# Substitutions in a minibinder against aminoacrylate peracid reductase

The target is aminoacrylate peracid reductase: MSRHVISTPGAPAAIGPYSQAIRTGDTLWMSGQIPLDPLSMQIVDGGIDAQAERVFGNMRAVIAAAGGSLDDIVKLSILLVDLGDFAKVNEIMSAHFRQPYPARSTYQVAALPRGARIEVEAIAVLKPSAGATPAQTGWRETFDQTKGQ

The starting minibinder is: SSEEEDKEKIRLAKEDREVVERVLKRMKKFKKKIPRPVLEEKKRFVEEQLRIDEAYLKRLIEEGAPEEVIKQQKELIKAQKKLLKYINKKLAEQ

Predicted structure:
Amino acid sequence: MSRHVISTPGAPAAIGPYSQAIRTGDTLWMSGQIPLDPLSMQIVDGGIDAQAERVFGNMRAVIAAAGGSLDDIVKLSILLVDLGDFAKVNEIMSAHFRQPYPARSTYQVAALPRGARIEVEAIAVLKPSAGATPAQTGWRETFDQTKGQ
Amino acid sequence: SSEEEDKEKIRLAKEDREVVERVLKRMKKFKKKIPRPVLEEKKRFVEEQLRIDEAYLKRLIEEGAPEEVIKQQKELIKAQKKLLKYINKKLAEQ
């Protein structure tokens, strides 16, 4: 099974030895997202609320570029520098996901890149038709991935 | 094409233009320098979208699409060219 690199300007550019995501068959292996603004490459202002929203928006952009949606995520891991943020992150996640919810792990970590307070990584299983005909990705699909609240 | 199809074409072109204008506005508000690889990535994306949307405009004209459909597609392309000009300006400053 060949590996297909997923890349979109609607999510933070992969500046380093990694891809935003790799697709193998119907499985999408998504790099962890920190709350970088994809245009500036800076951590967003506004604390854990804004950071969690940015992360889910970045994930939405990456999976949309692969022809999927957040509903296709089967497993995700949430990395927090402070587990005291768990209730707020859970609230924000519930606004972005619907049943059946993905399998989930949540961990406290000593630090995250760039001083981020949250990182989320995910595995999705895409519908077979999602890769049958490559979709032309336009402005709305690339840059409006944060609408959903 | 039906009147409903023409209204949908107009709506989609306007929505795309609003996104383009929002991206430009956000880029202009950044206080720190946007990294060169990010600017180059955005440039490649805008250039590809322009190619697609200009080809679509050509088809709309050849097929005799209503004047308002053609106008909105032209306005979208104009906004994209403005964004591309801004990106090229920032690259030249690097």
């Amino acid at each position: 099974m060949s590996r297909h690199v997923i890349s979109t300007p609607g999510a933070p550019a992969a500046i380093g030895p990694y891809s935003q995501a790799i697709r193998t068959g119907d499985t999408l292996w998504m790099s962890g997202q920190i709350p970088l603004d994809p245009l500036s490459m800076q951590i967003v202002d506004g604390g854990i609320d804004a950071q969690a929203e940015r992360v889910f928006g970045n994930m939405r952009a990456v999976i949309a570029a692969a022809g999927g949606s957040l509903d296709d995520i089967v497993k995700l891991s949430i990395l927090l520098v402070d587990l005291g943020d768990f209730a707020k992150v859970n609230e924000i996640m519930s606004a972005h996901f619907r049943q059946p919810y993905p399998a989930r792990s949540t961990y406290q970590v000593a630090a995250l890149p760039r001083g981020a307070r949250i990182e989320v990584e995910a595995i999705a299983v895409l519908k077979p038709s999602a890769g049958a005909t490559p979709a032309q990705t336009g402005w709305r699909e690339t840059f409006d991935q944060t609408k959903g609240q | 094409s039906s009147e409903e199809e023409d209204k949908e074409k107009i709506r989609l072109a306007k929505e795309d233009r609003e996104v383009v204008e929002r991206v430009l506005k956000r880029m202009k508000k950044f206080k720190k320098k946007i990294p060169r690889p990010v600017l180059e990535e955005k440039k490649r994306f805008v250039e590809e979208q322009l190619r697609i949307d200009e080809a679509y405009l050509k088809r709309l004209i050849e097929e005799g699409a209503p004047e308002e459909v053609i106008k909105q597609q032209k306005e979208l392309i104009k906004a994209q060219k403005k964004l591309l000009k801004y990106i090229n300006k920032k690259l030249a400053e690097q």

All structures and outcomes here are computed predictions, untested by experiment.

## Around target R140

What happens with L12Y and I34W, when binder L12 rests against target R140 and makes a backbone hydrogen bond to it, while I34 only grazes target L39?

The design scores below the start, which remains the running best. It cannot be placed reliably on the target. Either aromatic ring may be too bulky, but their effects cannot be separated.

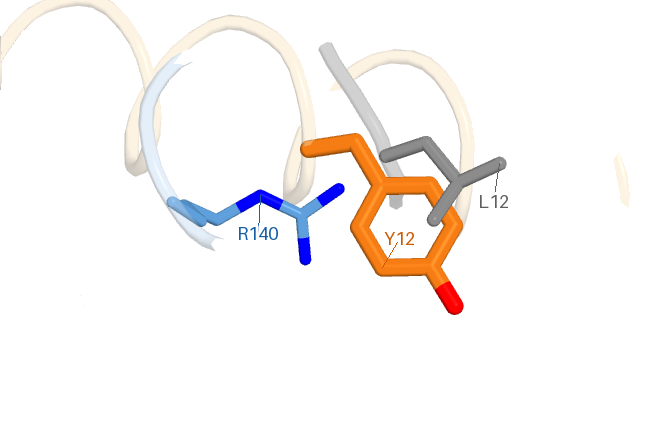
L12Y beside target R140, with the old side chain gray, the new one orange and target residues blue. Each close-up shows one of several predicted models, with close polar atoms joined by dashes; the discussion ignores those that don't recur across predictions.

Binder D16 touches target W139 and forms a salt bridge with R140, while binder F30 covers target D37, L39 and S40. How do D16N and F30M fare?

They are predicted to be severely damaging, and the binding mode becomes uncertain. Neutral asparagine cannot keep the salt bridge, a plausible cause, though losing the ring at 30 may also matter.

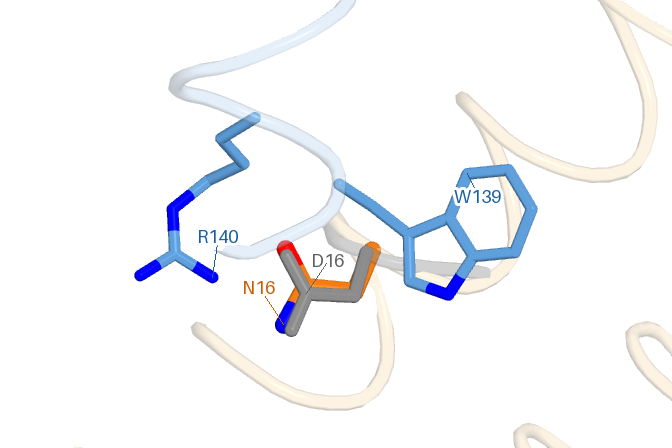
D16N overlaid on the earlier design's pose, with target W139 and R140.

What does L12Q do alone, replacing the leucine that lies against target R140?

It scores far below the start, with no dependable placement. Glutamine may give up leucine's nonpolar contact with the arginine without offering a charge in return.

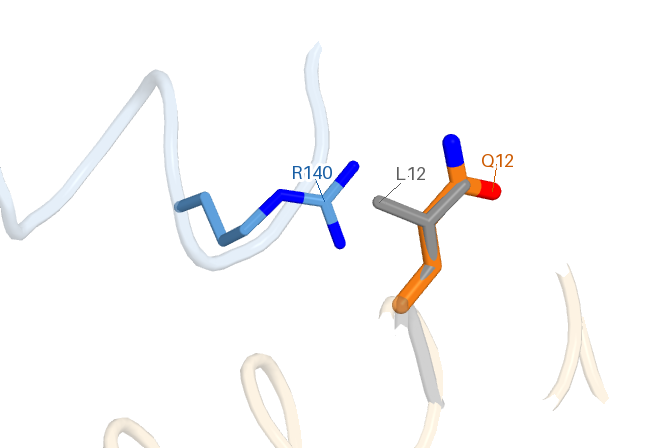
L12Q laid onto the earlier design's pose, near target R140.

## Around target W139 and F143

Binder K42 hydrogen bonds to the backbone of target P9 and P38 and touches P9, L39 and F143. What follows from K42F?

This design outperforms the start in silico and becomes the running best. F42 lies against target L39, W139 and F143, suggesting that this hydrophobic patch suits a ring better than a charged amine. The gain comes despite losing the lysine's hydrogen bonds and the salt bridge from binder E15 to target R140.

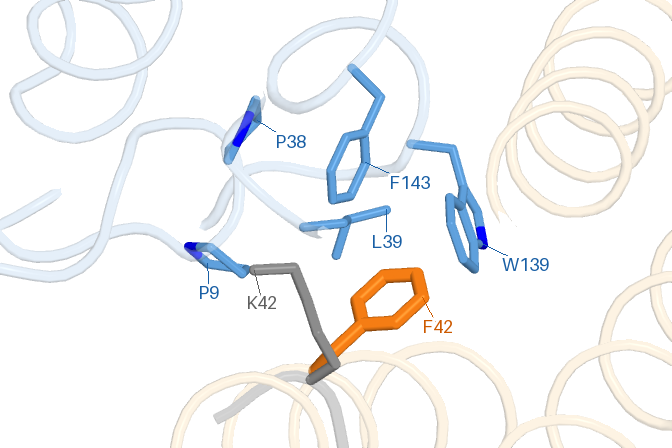
K42F among target P9, P38, L39, W139 and F143.

How do D16W and Q80W compare, given that binder D16 pairs with target R140 and binder Q80 hydrogen bonds to target W139?

The design is far inferior to the running best by the score, and its placement is unreliable. The salt bridge is no longer possible, and two large rings may crowd W139.

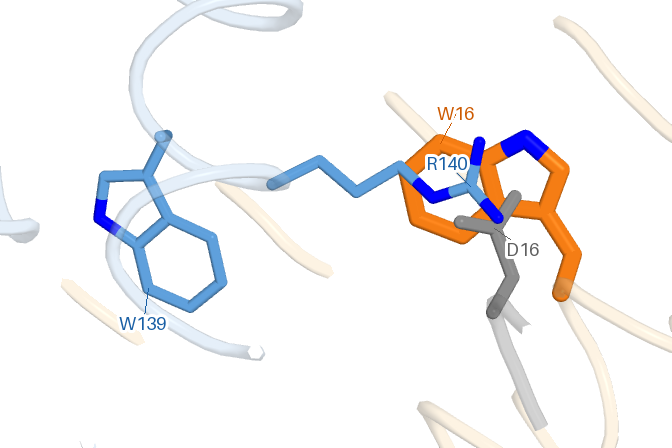
D16W with target W139 and R140.

Binder V19 touches target W139, R140, F143 and D144, while binder Q49 touches W139 and hydrogen bonds to the backbone of target T137. What comes of V19I with Q49R?

The pair is predicted to be advantageous and joins F42 in the running best. I19 contacts target W139, R140 and F143, and R49 lies along G138 and W139 without the old hydrogen bond. Binder P37 also gains contact with target I15. Fuller packing around W139 may be responsible, but neither substitution can take sole credit.

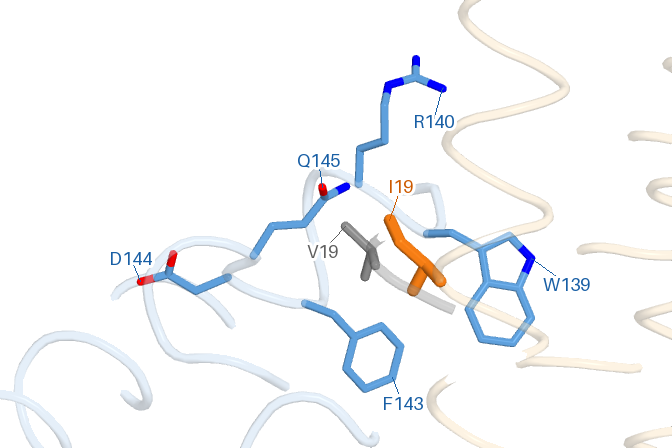
V19I near target W139, R140, F143 and D144.

What is the effect of R44K and L83E, where binder R44 just brushes target S7 and binder L83 sits against target W139?

The design underperforms heavily in silico, leaving no trustworthy pose. Since R44K keeps its charge at a marginal contact, the likelier cause is a carboxylate replacing nonpolar cover for the tryptophan.

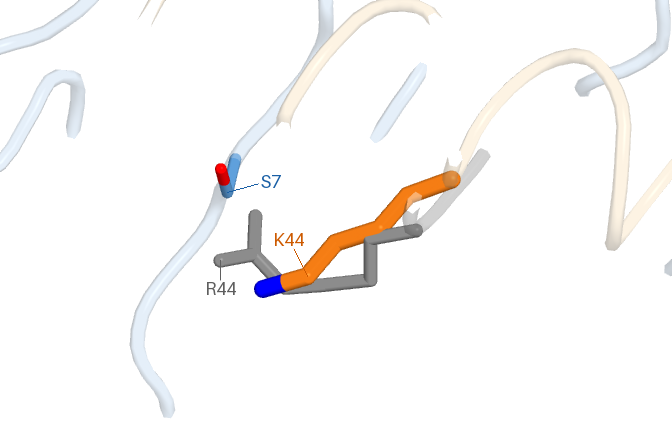
R44K superimposed on the earlier design's pose, beside target S7.

## The target's D37 loop and W139

Binder R26 forms a salt bridge with target D37 and touches L39, while binder L83 contacts target W139. Where do R26I and L83I leave the design?

It scores far below the running best. I26 still touches L39 and I83 still touches W139, but the salt bridge is gone. Binder M27 and I34 lose target L39 as F42 gains it, and binder P37 loses target I15. R26 may help hold this loop, although the altered branching at 83 could contribute.

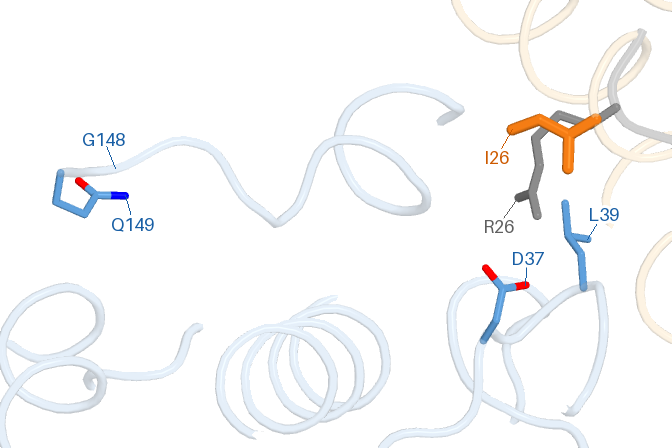
R26I with target D37, L39, G148 and Q149.

What if R49Q restores glutamine where binder R49 lies along target G138 and W139, while Q80E replaces a hydrogen bond partner of W139?

The pair is predicted to be tolerated, scoring about level, so the running best stays. Q49 regains the bond to the target T137 backbone, and E80 keeps the bond to W139, plausibly because either an amide or a carboxylate can accept it. Nearby contacts shift with no evident net benefit.

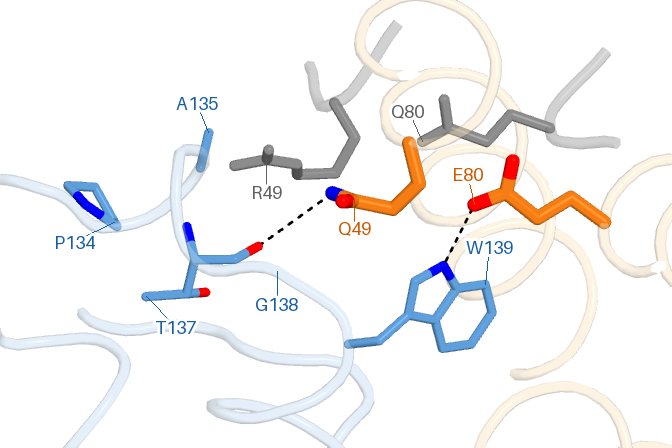
R49Q and Q80E near target T137, G138 and W139.

Does L83M alone change anything, given the leucine's contact with target W139?

The score is essentially unchanged, and L83 is kept. Methionine also touches W139, suggesting that a flexible hydrophobic side chain of similar size can do the same job.

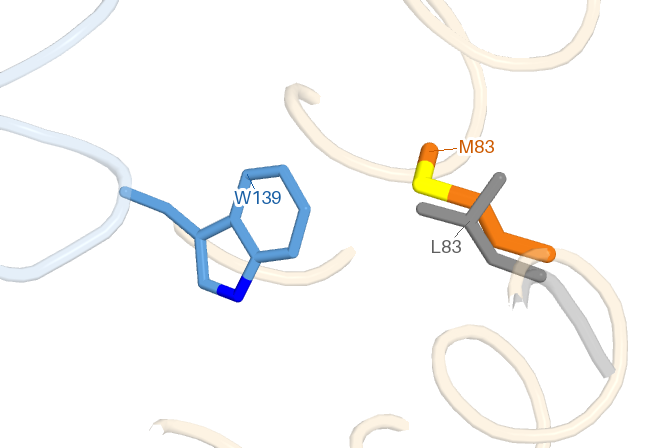
L83M beside target W139.

Binder I19 meets target W139, R140 and F143, and binder R26 pairs with target D37. How does the design respond to I19A and R26E?

It is far inferior by the score, with no reliable arrangement on the target. Alanine probably leaves a gap beside the aromatic rings, and glutamate would be expected to repel D37. Either could account for the drop.

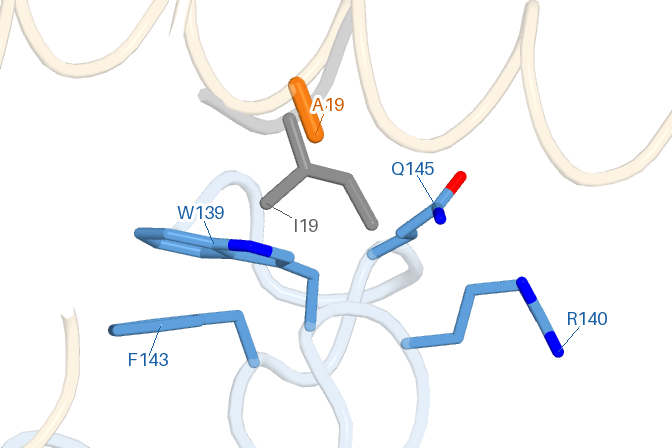
I19A overlaid on the earlier design's pose, with target W139, R140 and F143.

## The target's P9 loop and neighboring surfaces

What results from L12E and E41L? Binder L12 has its contact and backbone hydrogen bond with target R140, while binder E41 touches target P9 and hydrogen bonds to S7 and the T8 backbone.

The design scores above the running best and replaces it. E12 forms a salt bridge with R140, which may explain why it is accommodated where neutral glutamine is not. L41 trades the hydrogen bonds for packing against target T8, P9 and A13. The share owed to each substitution is unknown.

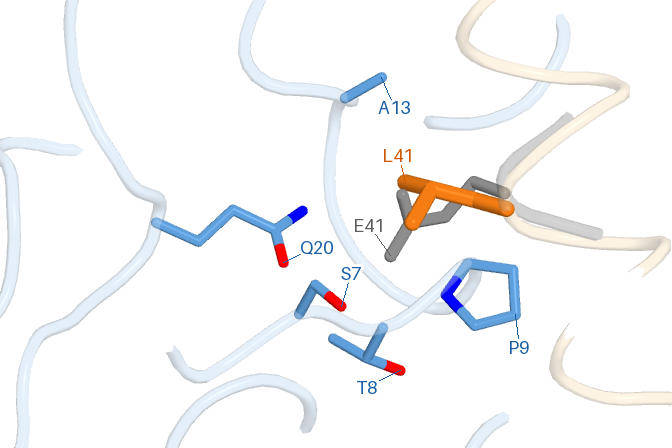
E41L among target S7, T8, P9, A13 and Q20.

Binder F42 now touches target P9 and F143, and binder R49 lies along target G138 and W139. What do F42E and R49E do?

They are predicted to be highly damaging, and the pose becomes doubtful. Both would put negative charge against largely nonpolar surfaces, probably at a high cost in lost hydration.

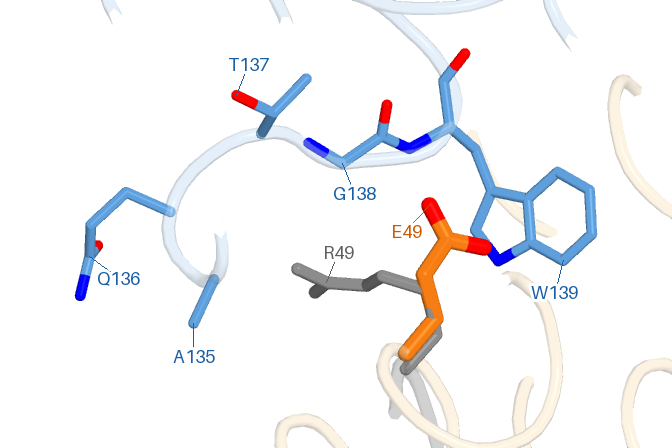
R49E laid onto the earlier design's pose, near target T137, G138 and W139.

How do F42L and F45L perform, when both binder rings touch target P9 and F143, and F45 also reaches G138, W139 and T142?

The design falls far below the running best in silico and cannot be positioned with confidence. Hydrophobicity alone seems insufficient: at least one position probably needs the breadth of an aromatic ring.

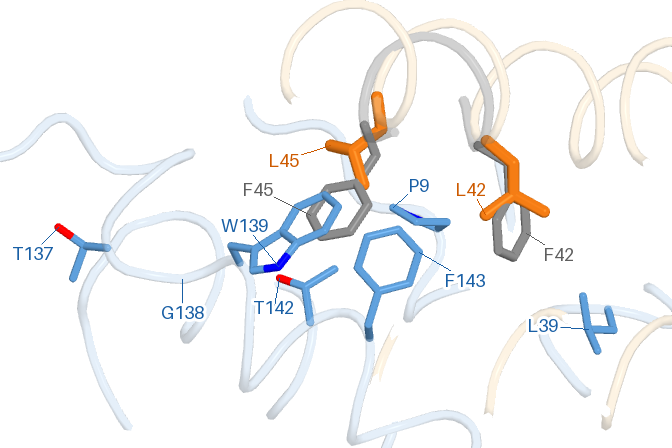
F42L and F45L with target P9, L39, W139, T142 and F143.

Binder P37 rests on target I15, and binder L41 on target T8, P9 and A13. What is the outcome of P37D with L41I?

This design underperforms the running best in silico. I41 keeps the same partners, while D37 only skims target A13 and I15. Losing proline's nonpolar contact is a likely cause, though isoleucine's lower helix preference may add to it.

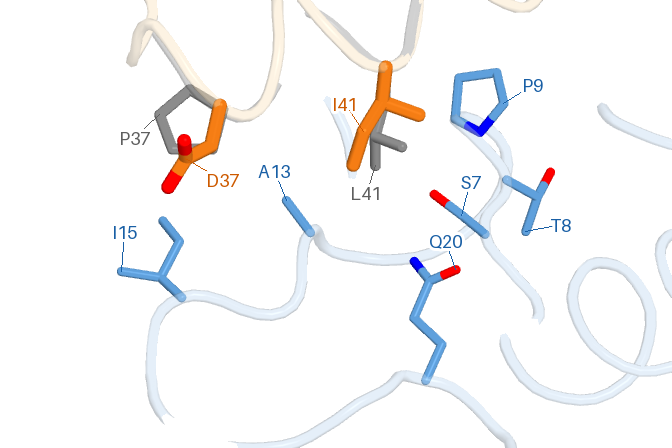
P37D and L41I near target T8, P9, A13 and I15.

What about F30I and L41F, with binder F30 touching target S40 and binder L41 against target T8, P9 and A13?

The design is inferior by the score and is not kept. I30 touches target L39 and S40, and F41 adds S7 to the leucine's partners. Binder P35 gains target M41, and binder F42 gains target L39 as I34 loses it. These contacts do not explain the decline.

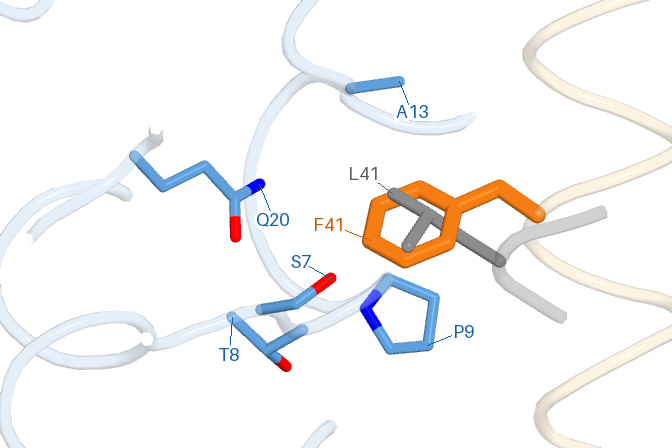
L41F among target S7, T8, P9, A13 and Q20.

## The whole interface

The best design overall carries L12E, V19I, E41L, K42F and Q49R, scores far above the start and has a confidently predicted interface: SSEEEDKEKIREAKEDREIVERVLKRMKKFKKKIPRPVLELFKRFVEERLRIDEAYLKRLIEEGAPEEVIKQQKELIKAQKKLLKYINKKLAEQ

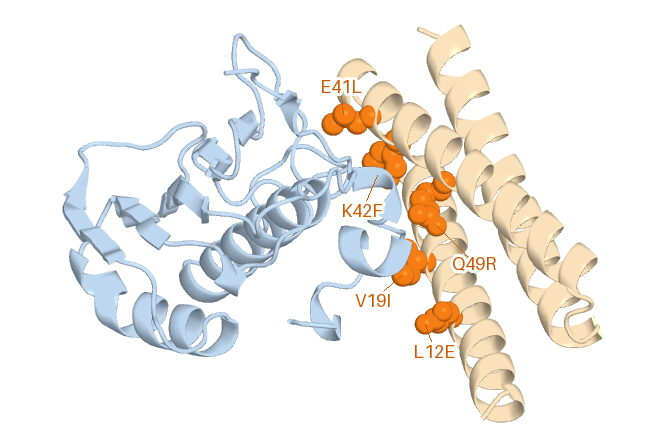
The final complex, with the target pale blue, the binder pale orange and side chains that differ from the start as orange spheres.

The predictions favor hydrophobic cover for target P9, W139 and F143: phenylalanines at binder 42 and 45, isoleucine at 19, leucine at 41, and leucine or methionine at 83. Of the retained substitutions, only K42F shows its benefit alone.

Around that core, they favor acidic residues at binder 12 and 16 facing target R140, arginine at 26 facing target D37, and a hydrogen bond acceptor at 80 for target W139. Binder F30 and P37 appear worth keeping, while position 49 takes arginine or, alongside E80, glutamine.

They disfavor glutamine at 12 and, on the less certain evidence of paired substitutions, removing the salt bridges at 16 or 26, shrinking the core side chains, placing acids at 42, 49 or 83, and crowding the W139 and R140 site with large rings.